Engineer: The target is the bacterial transcriptional regulator MraZ: MADSGVFMFRGQYIHKISSTGRVSLPSRFRDILKEKYETATIIISLFDKCAVGYPLPEWKELESKISKLPQFKKDIVEFERYLIGSANECEIDTEGRIMIPSLLRRTMKIKESVVFVGMLSRFEIWSEREWGTNNKTSFSKFQKSRESINDI

The starting minibinder is: SNLTEPEMIELIMRKFYAFAAEKFKEAREENAAKGGSEDELAEALRDAQPAAFAYLVYLLQFLPN

Predicted complex (target, then binder):
């Protein structure tokens, strides 16, 4: 892949989601999945305050790295249940849509829209409300961090 | 400066556990400040785990394939 930088997930897109949980992927994201990854399969898993969509090859790489880790301490045993146990294979249909599972939609409190956020080799999926809150919080934390540095 | 794969994994796990410990400490302090019960503490500790898991996935980007 001589120019892999051209095929990176970037940008923010707000798309409406149907009552059954189907939502069109951004056309640019579909192009990347087809051209770079040659797959119609995404893995969607919970990730803190959002979900993350991985092209299948990227997910397999992550799983391979996780398999190299030593066994987790018993008080963090839920990591595998959270990450691996919440993972869902989602096929892109002929109309370029995926179905976000109902349990995931409830956990994320998705209503009428989702926000797709490109993150280079993967992308994030947010409820519109949670994304708005995250932007305010992230900006506030950034400003506080700058002020702390200046106080030194 | 030249880390073997086992050394990189050890570093990743050390950073992960340090971050997780800090998140659990914050959760305990917040629960204590509001007079939370033991059941509320257990829930707060479970709720602190997703941020630590996200950090681990971030750290794994530094582990070679």
């Amino acid at each position: 892949m001589a120019d892999s930088g051209v095929f990176m997930f970037r940008g923010q897109y707000i798309h409406k989601i149907s009552s059954t949980g189907r939502v069109s992927l951004p056309s640019r994201f579909r192009d990347i999945l087809k051209e770079k990854y040659e797959t119609a399969t995404i893995i969607i898993s919970l990730f803190d305050k959002c979900a993350v969509g991985y092209p299948l090859p990227e997910w397999k790489e992550l799983e391979s790295k996780i398999s190299k880790l030593p066994q987790f301490k018993k008080d963090i045993v839920e990591f595998e249940r959270y990450l691996i146990g919440s993972a869902n294979e989602c096929e892109i249909d002929t109309e370029g849509r995926i179905m976000i599972p109902s349990l995931l939609r409830r956990t994320m409190k998705i209503k009428e829209s989702v926000v797709f956020v490109g993150m280079l080799s993967r992308f994030e999926i947010w409820s519109e409300r949670e994304w708005g809150t995250n932007n305010k919080t992230s900006f506030s934390k950034f400003q506080k961090s700058r002020e702390s540095i200046n106080d030194i | 400066s030249n880390l073997t794969e086992p050394e990189m994994i050890e570093l990743i796990m050390r950073k992960f556990y340090a971050f997780a410990a800090e998140k659990f400490k914050e959760a305990r302090e917040e629960n204590a400040a509001k007079g939370g019960s033991e059941d509320e503490l257990a829930e707060a500790l479970r709720d602190a785990q997703p941020a630590a898991f996200a950090y681990l996935v971030y750290l794994l980007q530094f582990l070679p394939n």

Analyst: Every structure and outcome here is predicted, and none comes from a measurement.

Engineer: The first round puts leucine in place of the binder's Phe16, alanine in place of Arg46 and methionine in place of Pro64. What do the old residues touch?

Analyst: Phe16 rests against the target's Phe72 and Ile76, Pro64 makes a backbone hydrogen bond to its Lys68, and Arg46 has no consistent partner. The variant scores far below the starting design, which remains our baseline. No reliable binding arrangement emerges, and the blame cannot be divided among the replacements.

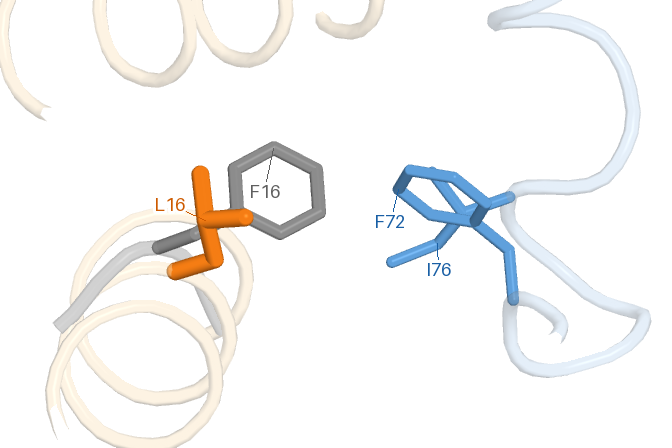
Leucine in place of Phe16, overlaid on the earlier pose near Phe72 and Ile76, with the old side chain gray, the new one orange and target residues blue. In every panel, a dashed line is a polar contact in that particular model; the text follows the consensus of the predictions, so the two can differ.

Engineer: What about lysine in place of Leu56, in the binder's second helix?

Analyst: That leucine nestles against the target's Leu69, Phe72 and Phe79. Lysine scores far below the baseline, and the binder's placement becomes uncertain. Burying a charge among those nonpolar side chains is probably too costly.

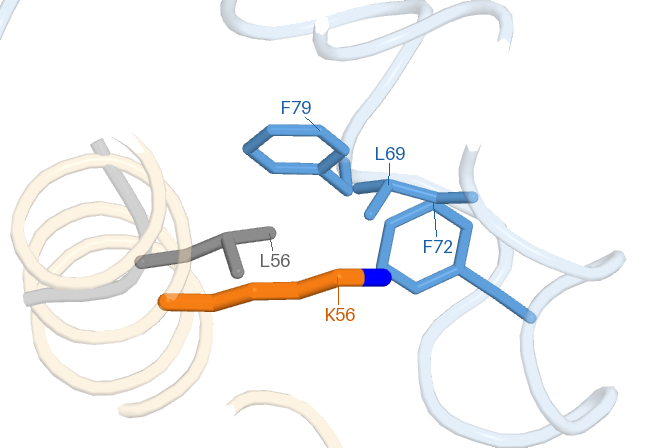
Lysine in place of Leu56, overlaid on the earlier pose near the target's Leu69, Phe72 and Phe79.

Engineer: And valine in place of Leu63, in the binder's tail?

Analyst: Leu63 lies against the target's Lys65 and hydrogen-bonds to it through the backbone. The variant scores level with the baseline, so leucine stays. Valine preserves both interactions, though the binder's Met13 loses the target's Leu69. A backbone bond plausibly depends little on side-chain length.

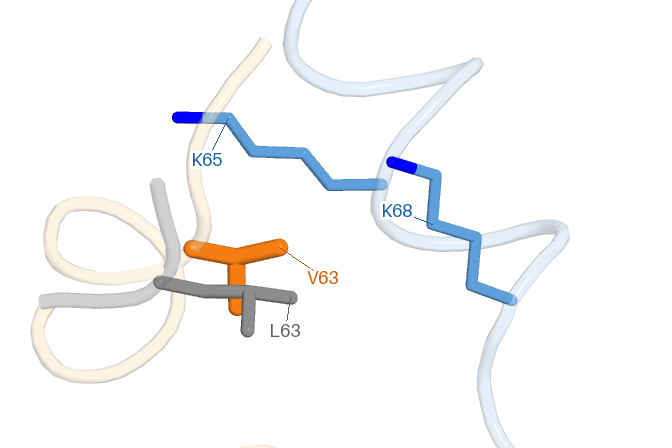
Valine in place of Leu63, with the target's Lys65 and Lys68.

Engineer: How does lysine in place of the binder's Val57 fare?

Analyst: Val57, in the second helix, touches the target's Phe47 and Leu62. The design scores about the same and is not adopted. Lysine keeps those partners, reaches the target's Phe79 and Leu83, and hydrogen-bonds to its Tyr54, while neighboring contacts shift. Its carbon chain may supply the packing while its charged tip finds a polar partner.

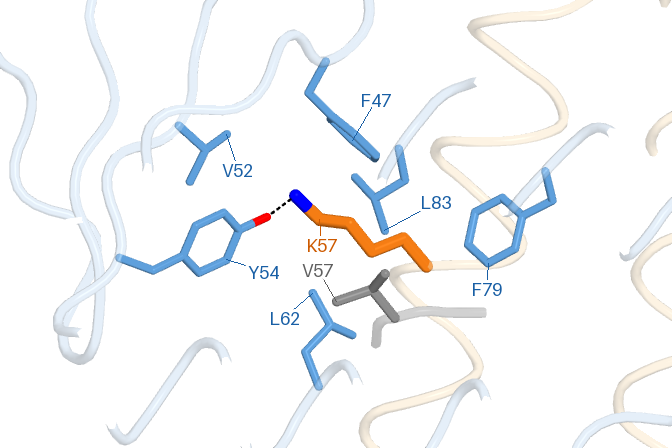
Lysine in place of Val57, with target residues including Phe47, Tyr54, Leu62, Phe79 and Leu83.

Engineer: Suppose the binder's first helix has phenylalanine in place of Met13.

Analyst: Methionine contacts the target's Leu69, Pro70 and Phe72. This scores above the baseline and takes over from it. The ring keeps Leu69 and Pro70 and trades Phe72 for Lys73 and Ile76, perhaps covering that surface better. The binder's Tyr17 switches from the target's Lys73 and Ile76 to a hydrogen bond with Asp75, and the binder's Gln49 gains one with the target's Glu78.

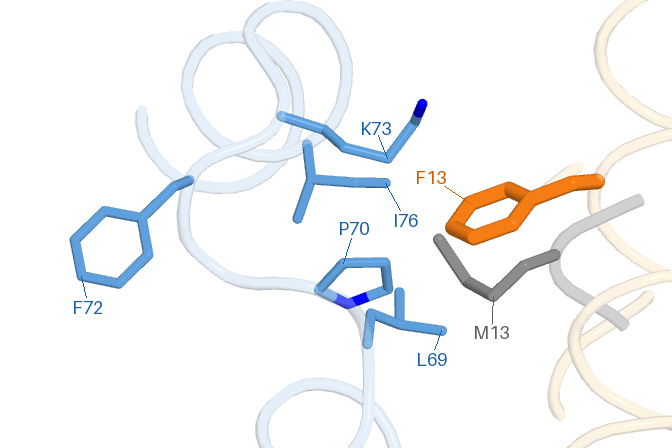
Phenylalanine in place of Met13, with the target's Leu69, Pro70, Phe72, Lys73 and Ile76.

Engineer: With Phe13 carried forward, what about leucine in place of the binder's Ala51?

Analyst: This second-helix alanine only grazes the target's Asp48. Leucine scores below the baseline. It finds no lasting partner, and the binder's Val57 loses a contact it has in this baseline, with the target's Leu83. The added bulk may nudge the helix while offering nothing in return.

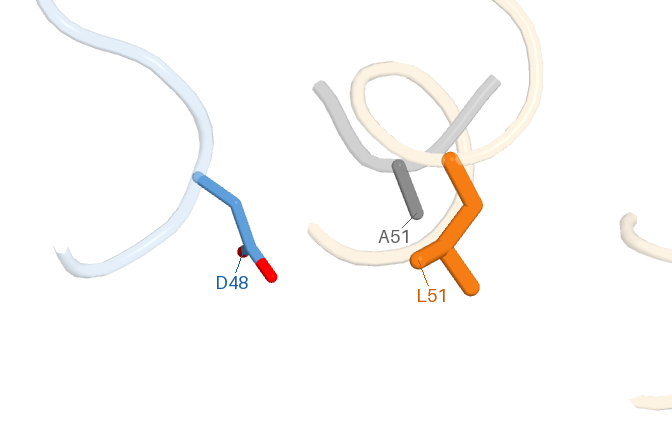
Leucine in place of Ala51, with the target's Asp48.

Engineer: Next come glutamate in place of the binder's Leu60 and lysine in place of Asn65.

Analyst: Leu60 sits among the target's Leu62, Leu69 and Phe79, while the terminal Asn65 brushes its Glu61, Lys65 and Lys68. The pair scores far below the baseline, with no dependable docking. An acid in that oily patch is the likelier cause, though neither replacement is isolated.

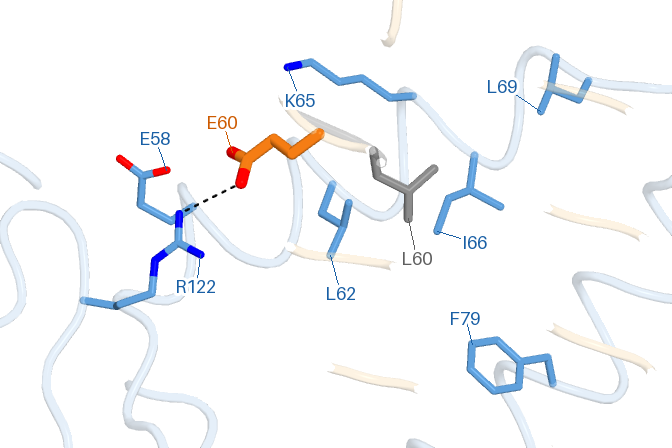
Glutamate in place of Leu60, with target residues including Leu62, Lys65, Leu69 and Phe79.

Engineer: What if the binder's first helix takes leucine in place of Glu5, leucine in place of Phe13 and asparagine in place of Lys15?

Analyst: Glu5 forms a salt bridge with the target's Lys68, Phe13 covers its Leu69, Pro70, Lys73 and Ile76, and Lys15 has no regular contact. Together they score above the baseline, and all are kept. The binder's Leu5 and Ile9 lie against the target's Lys68, Leu13 retains only Pro70, and Asn15 stays unengaged. The contacts do not explain the gain, and no single replacement can claim it.

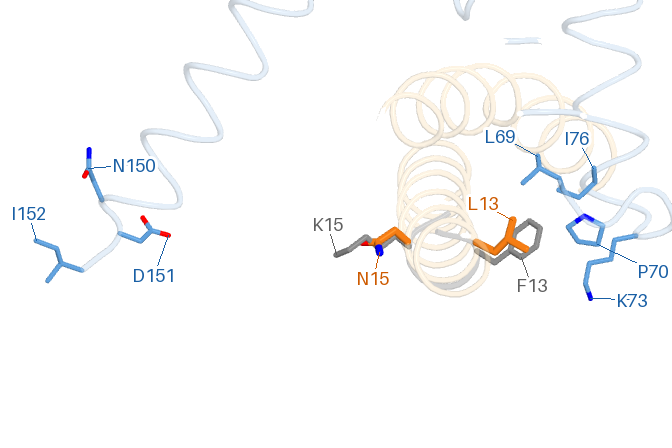
Leucine in place of Phe13 and asparagine in place of Lys15, with target residues including Leu69, Pro70, Lys73 and Ile76.

Engineer: From there, take threonine in place of the binder's Ile9, glutamine in place of Leu13 and glutamate in place of Ala54.

Analyst: The old residues meet the target's Lys68, Pro70 and Phe47, respectively. This round scores far below the baseline. Thr9 hardly reaches Lys68, Gln13 still meets Pro70, and Glu54 stays on Phe47 but approaches the target's negatively charged Glu124. Poorer nonpolar packing and charge repulsion could both contribute.

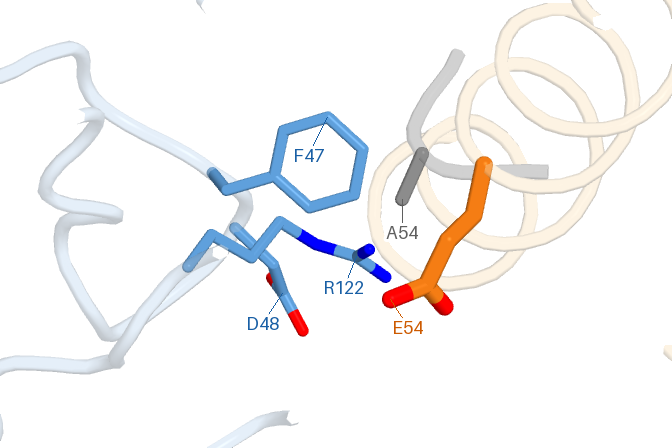
Glutamate in place of Ala54, with the target's Phe47, Asp48 and Arg122.

Engineer: What does glutamine in place of the binder's Pro64 do?

Analyst: In this baseline, the tail proline only skims the target's Lys65 and Lys68. Glutamine scores far below it, leaving the complex poorly defined. Such light contacts hardly account for that, so proline's rigidity may be shaping the tail. That would also fit the round that included methionine here.

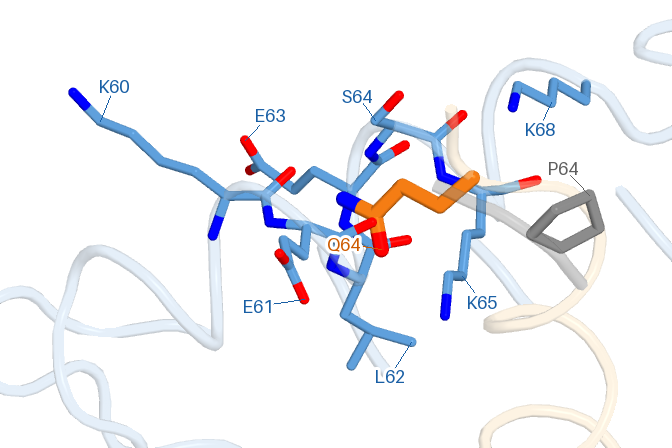
Glutamine in place of Pro64, overlaid on the earlier pose near target residues including Lys65 and Lys68.

Engineer: How about methionine in place of the binder's Leu13, with proline in place of Ala51?

Analyst: Leu13 leans on the target's Pro70, and Ala51 is just within reach of its Asp48. The combination scores far below the baseline and yields no trustworthy pose. Methionine was workable in the starting design, so suspicion falls on a proline inside a helix.

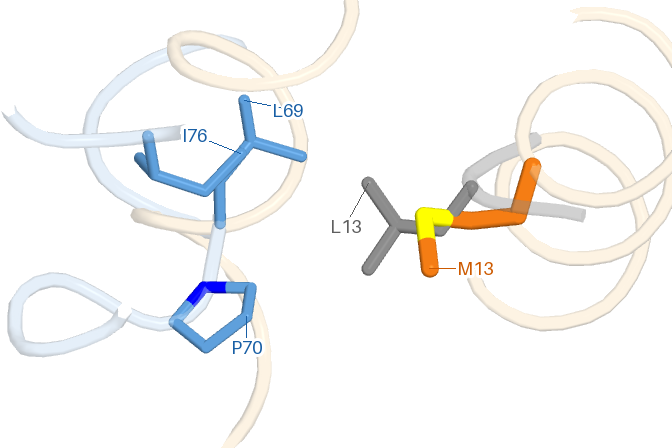
Methionine in place of Leu13, overlaid on the earlier pose near the target's Leu69, Pro70 and Ile76.

Engineer: And proline in place of the binder's Ala51 by itself?

Analyst: Only that faint contact with the target's Asp48 is directly at stake. The design scores far below the baseline, again without a settled position. Proline alone thus suffices for such a drop, probably because it lacks the backbone hydrogen a helix needs. Methionine's own effect remains unknown.

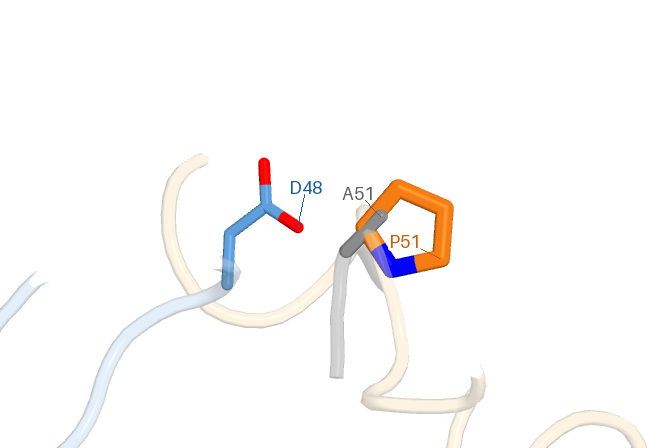
Proline in place of Ala51, with the target's Asp48.

Engineer: Consider histidine in place of the binder's Tyr17, serine in place of Leu60 and phenylalanine in place of Gln61.

Analyst: Tyr17 rests on the target's Asp75, Leu60 on its Leu62, Leu69 and Phe79, and Gln61 lightly on its Lys65. The set scores far below the baseline, and no convincing complex forms. As in the glutamate round, losing Leu60's nonpolar bulk is a plausible cause, but the other replacements cloud the reading.

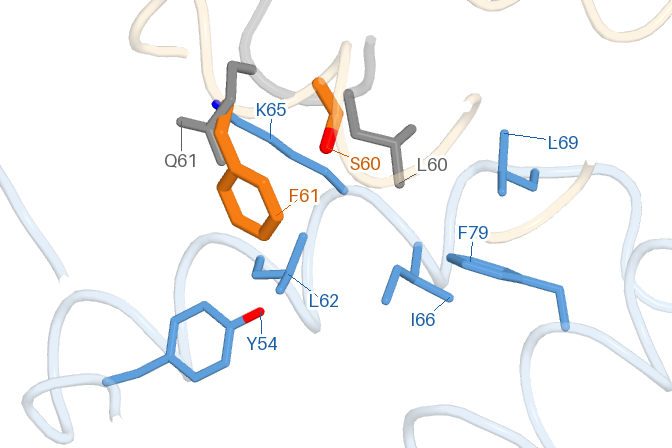
Serine in place of Leu60 and phenylalanine in place of Gln61, overlaid on the earlier pose near target residues including Leu62, Lys65, Leu69 and Phe79.

Engineer: What happens with serine in place of the binder's Leu13?

Analyst: Leucine's partner is still the target's Pro70. Serine scores far below the baseline. It holds no stable contact, and the binder's Leu5 slips off the target's Lys68. The position seems to need a sizable nonpolar side chain, as methionine, phenylalanine and leucine all are.

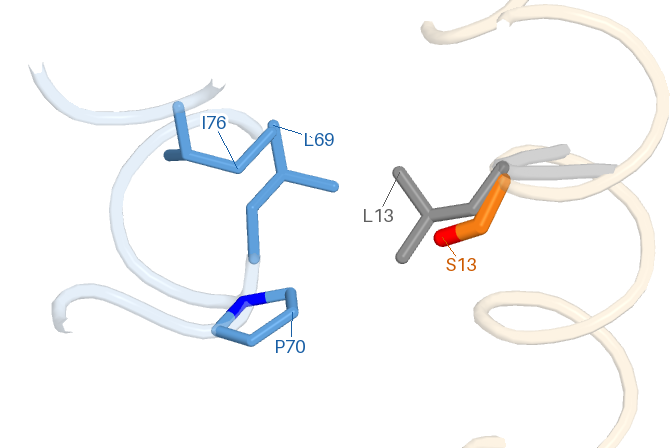
Serine in place of Leu13, with the target's Leu69, Pro70 and Ile76.

Engineer: What about arginine in place of the binder's Tyr17 and histidine in place of Pro50?

Analyst: Tyr17 lies against the target's Asp75, and Pro50 against its Asp48 and Tyr82. This pair scores above the baseline and replaces it. Arg17 makes a salt bridge with Asp75, and His50 keeps Tyr82. The binder's Phe16 also reaches Asp75 and its Asp47 pairs with the target's Lys49, though Leu5 leaves the target's Lys68. Better charge matching may help, but the credit cannot be split.

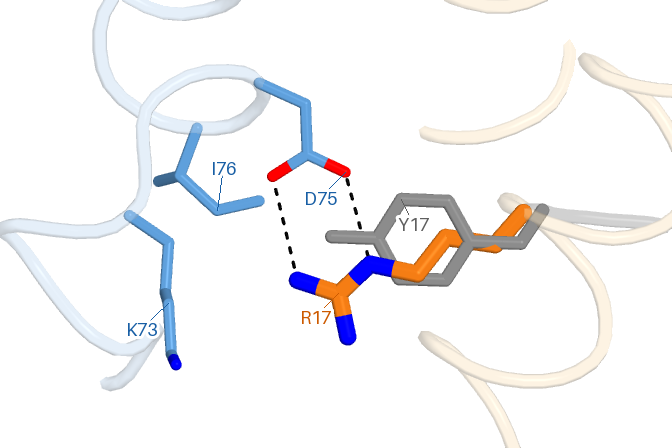
Arginine in place of Tyr17, with the target's Lys73, Asp75 and Ile76.

Engineer: Building on that, how does phenylalanine in place of the binder's His50 do?

Analyst: Histidine sits against the target's Tyr82. Phenylalanine scores below the baseline, so histidine stays. The new ring touches both Tyr82 and Asp48 on the target, but the binder's Asp47 comes close to that like-charged Asp48, and its Val57 loses the target's Leu83. The larger ring may shift the helix unfavorably.

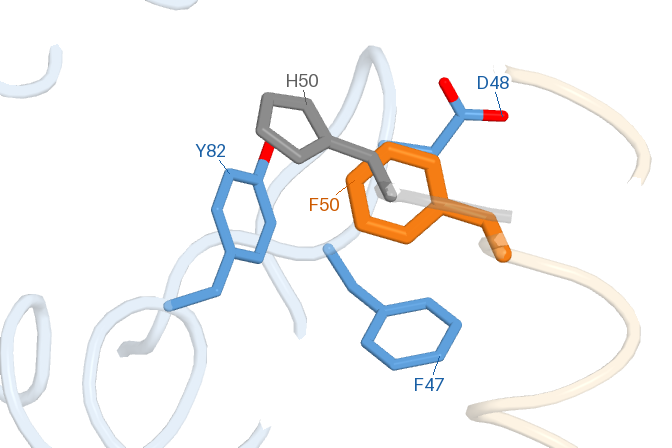
Phenylalanine in place of His50, with the target's Phe47, Asp48 and Tyr82.

Engineer: Which design is best overall?

Analyst: The one carrying Leu5, Leu13, Asn15, Arg17 and His50. It scores far above the start, with a confidently predicted interface: SNLTLPEMIELILRNFRAFAAEKFKEAREENAAKGGSEDELAEALRDAQHAAFAYLVYLLQFLPN

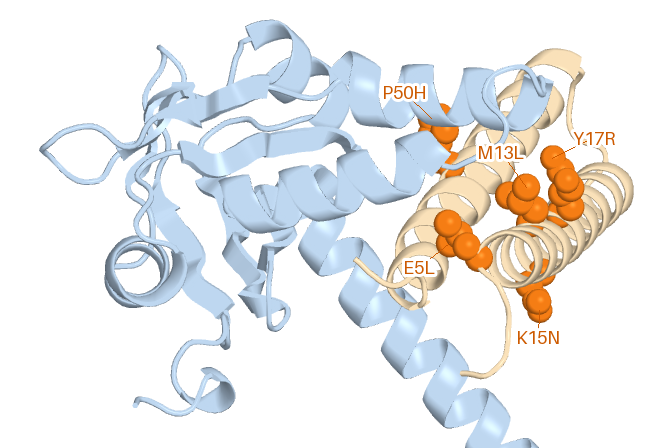
The final complex, with the target pale blue, the binder pale orange and side chains that differ from the start as orange spheres.

Engineer: So what does this target want from a binder?

Analyst: The predictions favor a nonpolar center, with the binder's Phe53, Ala54, Leu56, Val57 and Leu60 covering the target's Phe47, Leu62, Leu69, Phe79, Tyr82 and Leu83. On the first helix, they favor a sizable nonpolar residue at 13 against the target's Pro70, and the best design keeps Ile9 on the target's Lys68.

Around that center, the favored design matches polar partners: the binder's Arg17, Asp47 and Gln49 meet the target's Asp75, Lys49 and Glu78, respectively. Binder position 50 prefers histidine to phenylalanine beside the target's Tyr82. The tail tolerates leucine or valine at 63, whose backbone bonds to the target's Lys65, and does best keeping Pro64.

In the binder, the predictions argue against lysine at 56, serine at 13, and leucine or proline at 51. Polar residues at 9 or 60 and an acid at 54 also look risky, though they appear only in combinations. Lysine is tolerated at 57, where it can reach a hydrogen-bond partner, but brings no predicted gain.